Binder replacements at the Y35 face of the molybdenum-pterin-binding protein MopA

A single tyrosine stands out on the target face studied here: an aromatic ring with a polar hydroxyl, set among aliphatic and charged neighbours. The target is the molybdenum-pterin-binding protein MopA from Coriobacteriia, and the binder is an 89-residue minibinder. All structures, contacts and binding changes described here are computed predictions; no experiment has confirmed them.

Target sequence: MNGVVSIDLGDATIKADITMEAIESLGLEEGMESYAIIKATNVMFAAGSERIANISARNQLVGTIESVKEGAVNGHVRLALADGSHIMGSITNEAIENLGLKAGEPAVAIIKATDVIVGVE

Starting binder sequence: QKLSKFQQKVKKDILKIFREEYKENLKKGGGSSSKFTFELIIVMPLPTKNGKKLRGVLGSIPIEVDDGSDAEEEAEEQIKKFLLEIQEQ

Predicted starting complex, target first:
Amino acid sequence: MNGVVSIDLGDATIKADITMEAIESLGLEEGMESYAIIKATNVMFAAGSERIANISARNQLVGTIESVKEGAVNGHVRLALADGSHIMGSITNEAIENLGLKAGEPAVAIIKATDVIVGVE
Amino acid sequence: QKLSKFQQKVKKDILKIFREEYKENLKKGGGSSSKFTFELIIVMPLPTKNGKKLRGVLGSIPIEVDDGSDAEEEAEEQIKKFLLEIQEQ
């Protein structure tokens, strides 16, 4: 059995889907201070300026691509969000090319709730 | 400068994830002559100067180390620097 934890960022919310055992072990309760860690390799991207309908991922963050840095196999996409924060994703160079991800273009960062790691103070 | 107890816990958790990712990179047979890059998105509460807590800040921490025996030490120093810097905002 899993539970869904919402981590508020002021203007945005990140959802995490963790086991009930983890919730109990961490002592998580509503209103408790927590933090989240997401690996950049677990961030997916879609081209465009609107959230994607009909997919099961619970986290979709709309932004504008600030930069794309080429690597050996994976490139790094830096997405600027409206509130001035940034999110970074690491996807294959092939995916970047196929989606046309370029600086200045809109994109949506997509993060599965199960890929969000939750910690507490 | 010193990290708070909370920041120390965050650093420890990030290093644990780094070790797992670095170990997986070595299994792929990567050459020791290349750099290993690793990036996290961190959402955490931040104290303010007036003692109020802000909700977390969504920011990215890029970790780039030379492949070799000092990789974890290099990563730890970069994580520490990042955590201290976001406190200065």

The tyrosine is target Y35. In the starting model, binder helix 1 lies over it: F6 and V10 pack on the residue, while K9 and D13 hydrogen-bond to it. Farther along the helix, I17 reaches target I37, K39 and I117, and E21 forms a salt bridge with target K39. Binder strand 1 pairs with the target strand through backbone hydrogen bonds from E39, I41 and V43 to A40, I38 and A36. Strand 2 adds contacts near target L9 and M88. Each mutant below is compared with the current lead, which at first is the starting design.

1. The first mutant carries E39D, on strand 1. The replacement is predicted to be harmless, with no real change in binding, and the current lead stays. E39 pairs with the backbone of target A40 and packs on M88. D39 keeps the pairing, packs on A40 and hydrogen-bonds to H76 instead. The retained acid and backbone pairing probably explain the small effect.

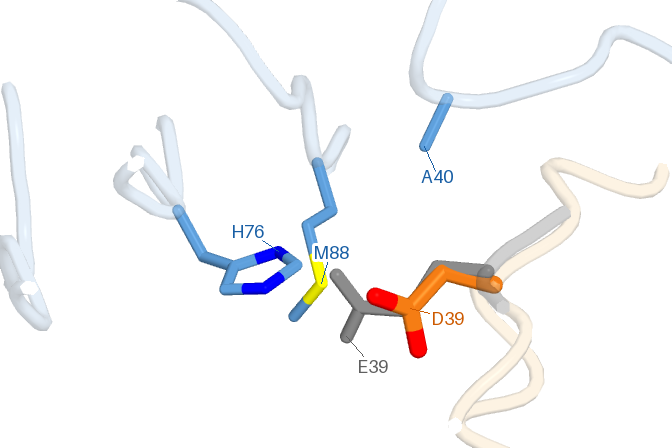
E39D on the binder, with target residues A40, H76 and M88; the old side chain is gray, the new one orange and the target's residues blue. In every panel, a dashed line is a polar contact in that particular model; the text goes by what most predictions agree on, which may be fewer bonds.

2. I42V shortens an aliphatic side chain on strand 1. Computed binding holds level, so the current lead is unchanged. I42 packs on target I37, whereas V42 makes only slight contact with A36. The loss of contact appears to cost little, perhaps because the side chain remains hydrophobic.

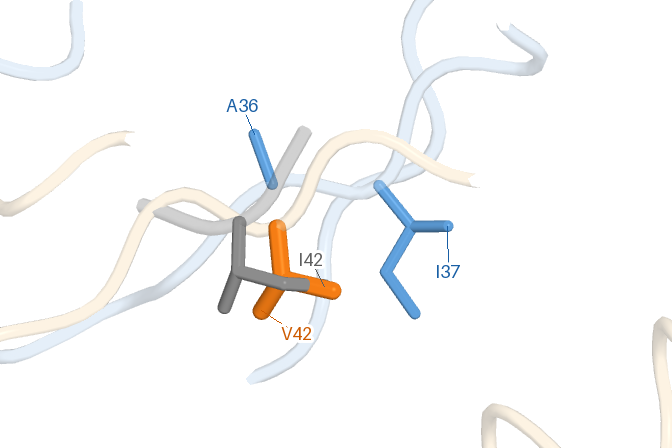
I42V on the binder, with target residues A36 and I37.

3. On strand 2, R55K swaps one positively charged residue for another. It is predicted to be harmless, and the current lead is kept. R55 packs on target D8; K55 packs on G10 instead. Elsewhere, binder K9 gains packing on V120 and K53 on E33. Conserved charge is a likely reason for the similar result.

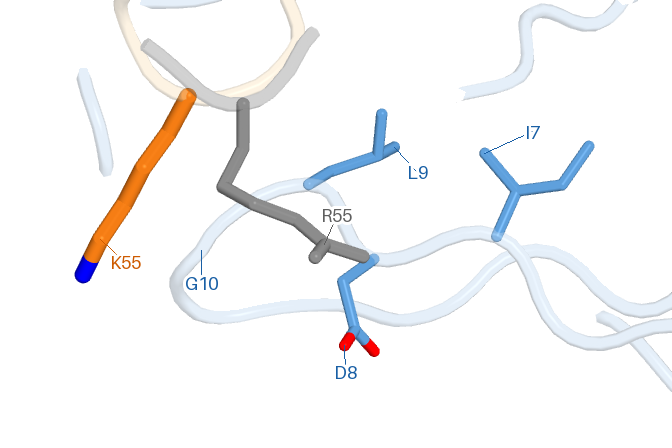
R55K on the binder, with target residues I7, D8, L9 and G10.

4. I42D puts an acid where the aliphatic I42 packs on target I37. Computed binding goes down, and the mutant is set aside. The model gives no reliable placement of this binder on the target, so the new contacts of D42 cannot be read. A charged side chain is probably a poor substitute for a hydrophobic one beside I37.

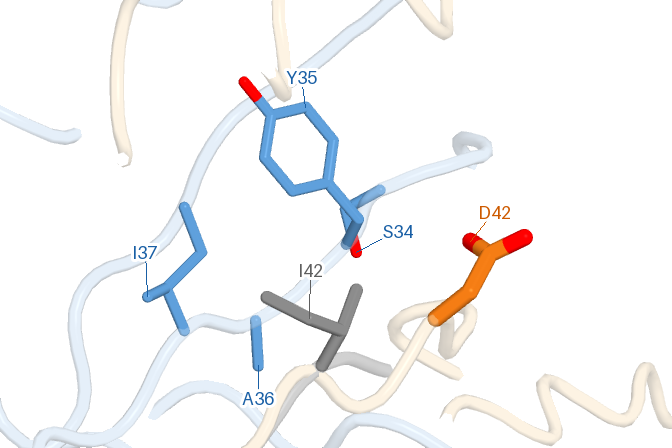
I42D on the binder, laid onto the earlier design's pose, with target residues S34, Y35, A36 and I37.

5. This mutant combines P45K on strand 1 with G59E on strand 2. Together the replacements are predicted to be helpful, and the mutant becomes the current lead. P45 lies lightly against target E33, S34 and Y35; K45 sits near D8 and E33, where its positive charge may suit the two acids. E59, like G59, only grazes H86. V43 also gains packing on I14. The separate contributions are unknown.

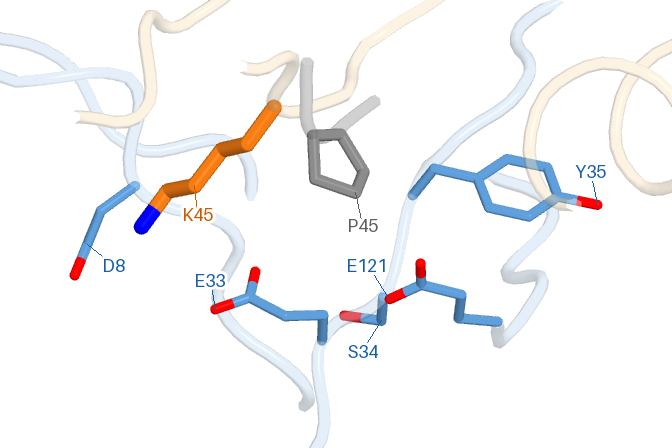
P45K on the binder, with target residues D8, E33, S34, Y35 and E121.

6. F6M on helix 1, N50K in a loop and E59R on strand 2 are tested together. Computed binding is essentially unchanged, and the current lead stays. F6 packs on target Y35 and E121; M6 keeps both and adds E33. R59 packs on H86, while residue 50 has no steady target contact before or after. K5 and K9 gain contacts at E121 and Y35, but E21 loses packing on K39. These mixed shifts do not show which replacement matters.

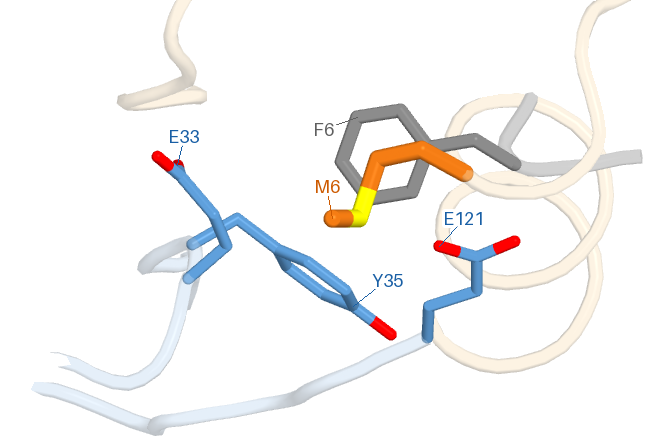
F6M on the binder, with target residues E33, Y35 and E121.

7. V10I enlarges an aliphatic side chain on helix 1, facing target Y35. The replacement is predicted to be harmful, so the current lead remains. Both V10 and I10 pack on Y35, and K9 even gains packing there. The contacts therefore do not explain the drop; the added bulk may be hard to accommodate.

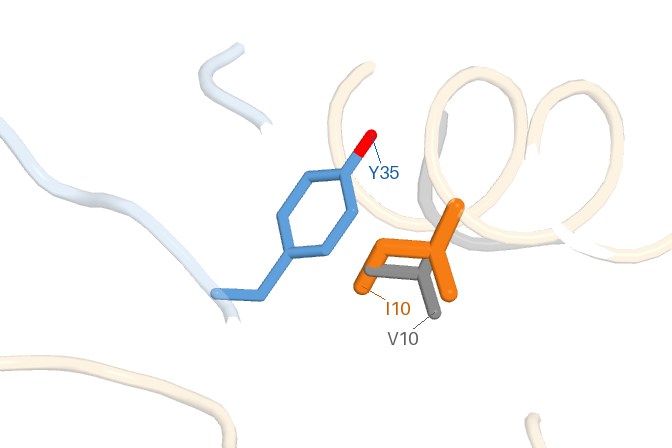
V10I on the binder, with target residue Y35.

8. F6M returns, now with S32N in a loop and G56P on strand 2. Computed binding goes up, and this mutant is the new current lead. M6 packs on target E33, Y35 and E121, while P56 packs on L9, which G56 only brushes. N32, like S32, has no steady target contact. K5 gains packing on E121, and K9 gains packing and a backbone hydrogen bond at Y35. The extra nonpolar contact at L9 may help, but no single replacement can be credited.

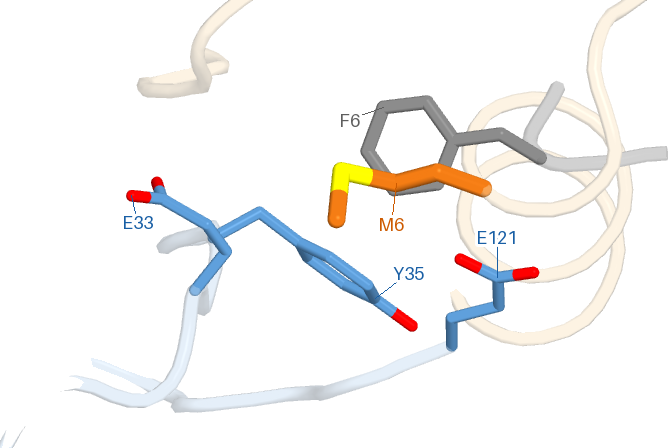
F6M on the binder, with target residues E33, Y35 and E121.

9. V10Y places a large aromatic residue on helix 1 opposite target Y35. Computed binding falls sharply, and the current lead is retained. Y10 still packs on Y35, but K5 loses E121, M6 loses E33 and K9 loses its backbone hydrogen bond to Y35. The larger side chain probably disturbs its neighbours.

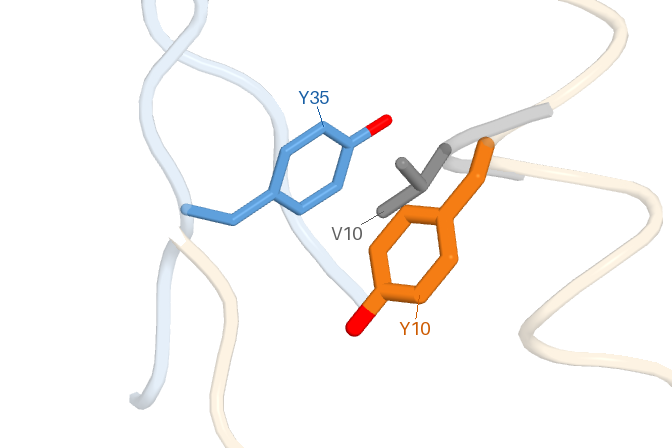
V10Y on the binder, with target residue Y35.

10. V10A on helix 1 is paired with L54T on strand 2. The pair is predicted to be harmless, leaving the current lead in place. A10 still packs on target Y35 and gains a backbone hydrogen bond to it. L54 touches E33 only lightly, and T54 has no steady contact. I14 gains I37 and M44 gains Y35, while I42 loses I37. The small alanine seems tolerable, though L54T could mask an effect.

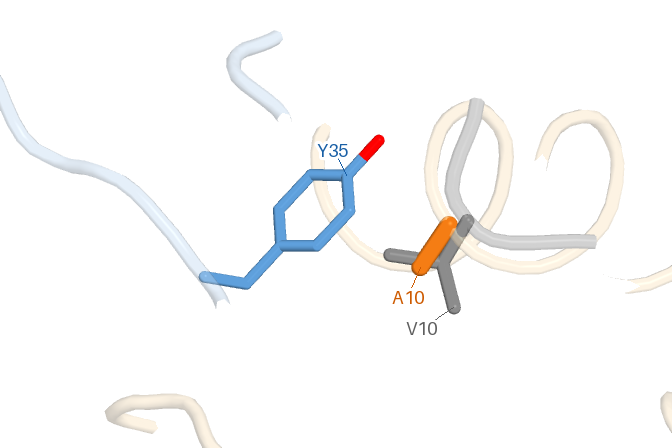
V10A on the binder, with target residue Y35.

11. Three strand replacements are joined here: T37N + I41L + L58E. Computed binding stays about level, and the lead does not change. Residue 37 has no steady contact in either form. L41 keeps the backbone pairing with target I38 and packing on I38 and I87, trading A40 for M88. L58 packs on L9 and I87; E58 packs on L9, S85 and H86. K45 gains a salt bridge with D8, but M6, I17 and V43 lose contacts with E33, K39 and L9. Gains and losses may offset one another.

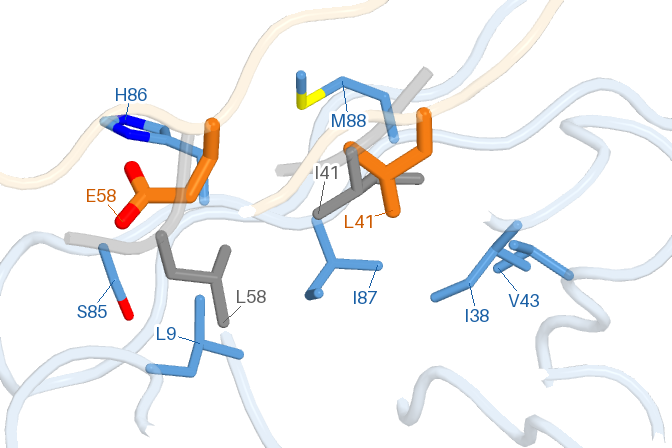
I41L and L58E on the binder, with target residues L9, I38, V43, S85, H86, I87 and M88.

12. I42V is tried again, joined by L58M on strand 2. Together they are predicted to be harmless, and the current lead stays. V42 again exchanges packing on target I37 for a slight touch on A36. M58 keeps L9, loses I87, and adds L61, L81, S85 and backbone pairing with H86. E59 gains a salt bridge with R78, while I17 loses K39. The wider contacts of M58 bring no computed gain, perhaps because of the losses elsewhere.

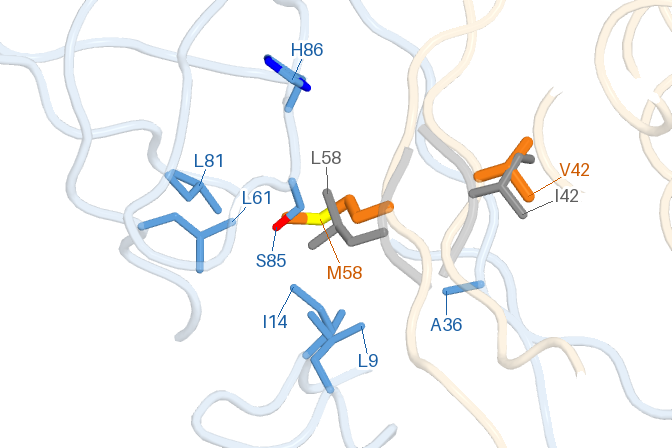
L58M and I42V on the binder, with target residues L9, I14, A36, L61, L81, S85 and H86.

13. D13N and I17L both fall on helix 1. Computed binding goes down, so the current lead is kept. D13 hydrogen-bonds to target Y35 and packs on it; N13 keeps only the hydrogen bond. L17 retains I37 and I117 but loses K39. K9 exchanges its side-chain hydrogen bonds to Y35 and the V120 backbone for one to the E121 backbone. Weaker contact around Y35 may contribute, but the two replacements are not separated.

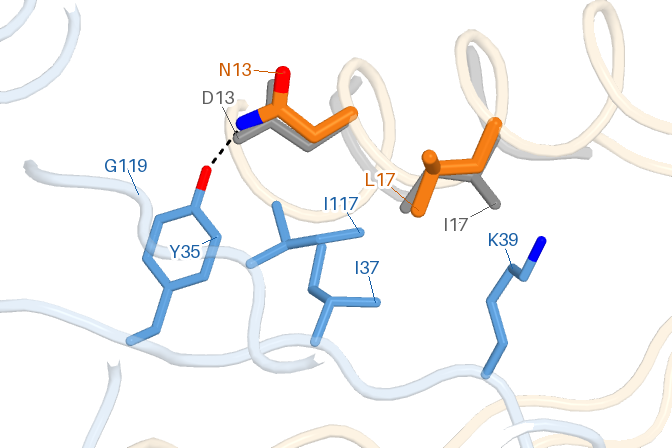
I17L and D13N on the binder, with target residues Y35, I37, K39, I117 and G119.

14. M6R, E39S and L58I alter helix 1, strand 1 and strand 2 at once. The combination is predicted to be harmful and is not carried forward. R6 gives up packing on target E33 and Y35, keeps E121 and hydrogen-bonds to the S34 backbone. S39 keeps pairing with A40 but loses H76 and M88. I58 keeps L9 and I87 and gains S85 and H86. The losses at positions 6 and 39 are plausible causes, but neither is isolated.

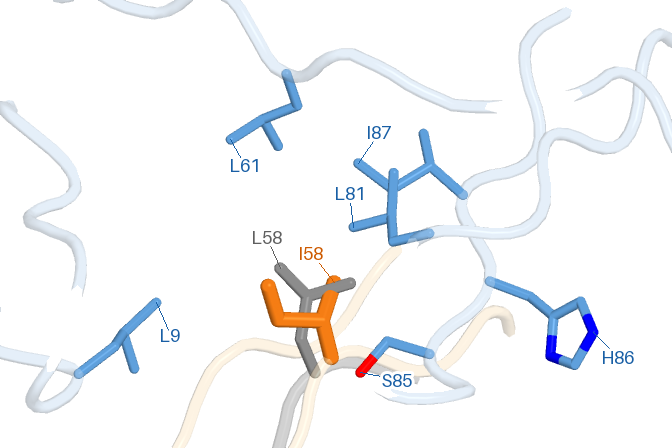
L58I on the binder, with target residues L9, L61, L81, S85, H86 and I87.

15. K9R on helix 1 is combined with V43A and K45R on strand 1. Computed binding shows no clear change, and the current lead stands. R9 still packs on target Y35 and E121, but loses its side-chain hydrogen bonds to Y35 and the V120 backbone. A43 keeps L9 and the pairing with A36, without packing on I14 or A36. R45 gains a salt bridge with E33, a favourable charge match that may offset those losses.

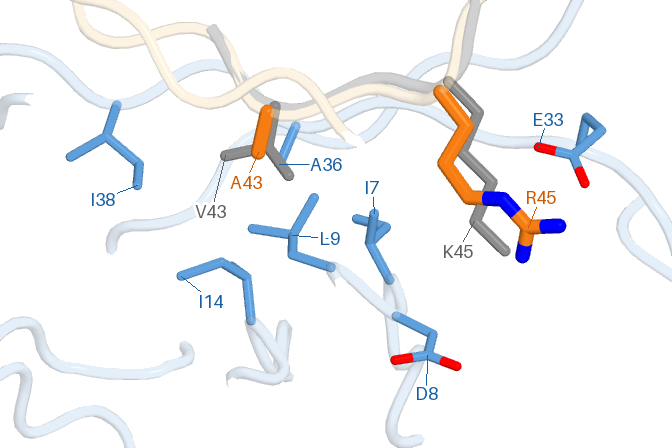
V43A and K45R on the binder, with target residues I7, D8, L9, I14, E33, A36 and I38.

16. Here V43A recurs with K9E and K45A. Computed binding drops steeply, and the current lead is retained. E9, like R9, packs on target Y35 and E121 but lacks the side-chain hydrogen bonds. A43 has the same reduced contacts as before, and A45 has no steady contact. Removing both positive charges near the acids E33 and E121 is a likely cause, though the shares of positions 9 and 45 are unresolved.

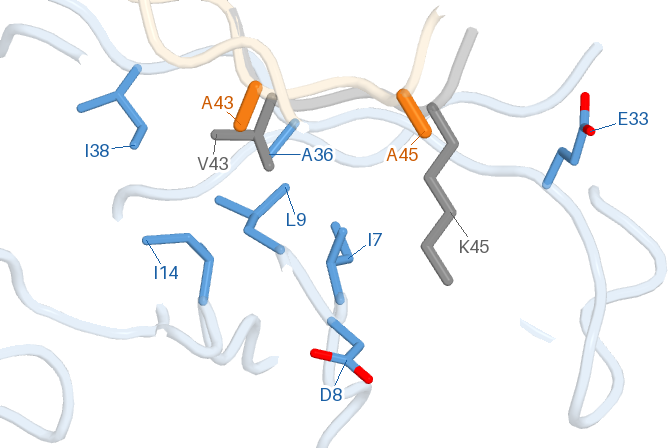
V43A and K45A on the binder, with target residues I7, D8, L9, I14, E33, A36 and I38.

17. L40V trims an aliphatic side chain on strand 1. It is predicted to be helpful, and the mutant becomes the current lead. L40 packs on target I37 and K39; V40 keeps I37 and exchanges K39 for I38. I14 gains I37, while I42 loses I37 and K9 loses packing on E121. The smaller side chain may fit better beside the two isoleucines, but the exchanged contacts do not fully explain the gain.

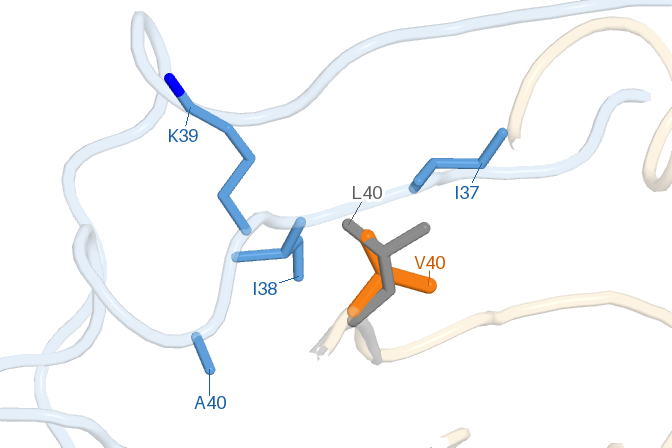
L40V on the binder, with target residues I37, I38, K39 and A40.

The L40V mutant is the best design overall, with computed binding far better than that of the start. It carries F6M, S32N, L40V, P45K, G56P and G59E.

Final binder sequence: QKLSKMQQKVKKDILKIFREEYKENLKKGGGNSSKFTFEVIIVMKLPTKNGKKLRPVLESIPIEVDDGSDAEEEAEEQIKKFLLEIQEQ

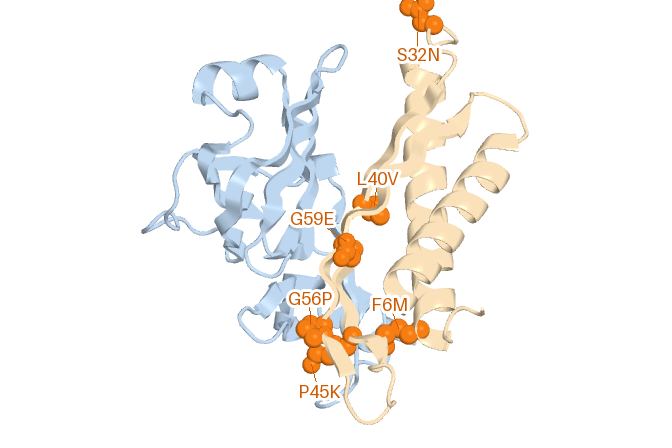
The whole final complex, with the target pale blue, the binder pale orange and the side chains that differ from the start shown as orange spheres.

For this target, the predictions favor a helix that surrounds Y35 with modest bulk and matched polarity. Position 10 needs a small aliphatic side chain: valine is the best supported, alanine is tolerated alongside L54T, and isoleucine and especially tyrosine are best avoided. Methionine suits position 6 in the final design, although its own effect is not isolated. Positive charge is favored at positions 9 and 45, near E33 and E121, with the caveat that both were changed together. D13 and I17 are best kept, since replacing them jointly is unfavorable.

On strand 1, backbone pairing with A36, I38 and A40 runs through the final interface. Valine is favored at position 40, and position 42 should stay aliphatic, not acidic. Position 39 accepts aspartate as well as glutamate. On strand 2, position 58 tolerates varied side chains within combinations, so contact counts there are a poor guide, and proline at position 56 is a reasonable but unisolated choice beside L9.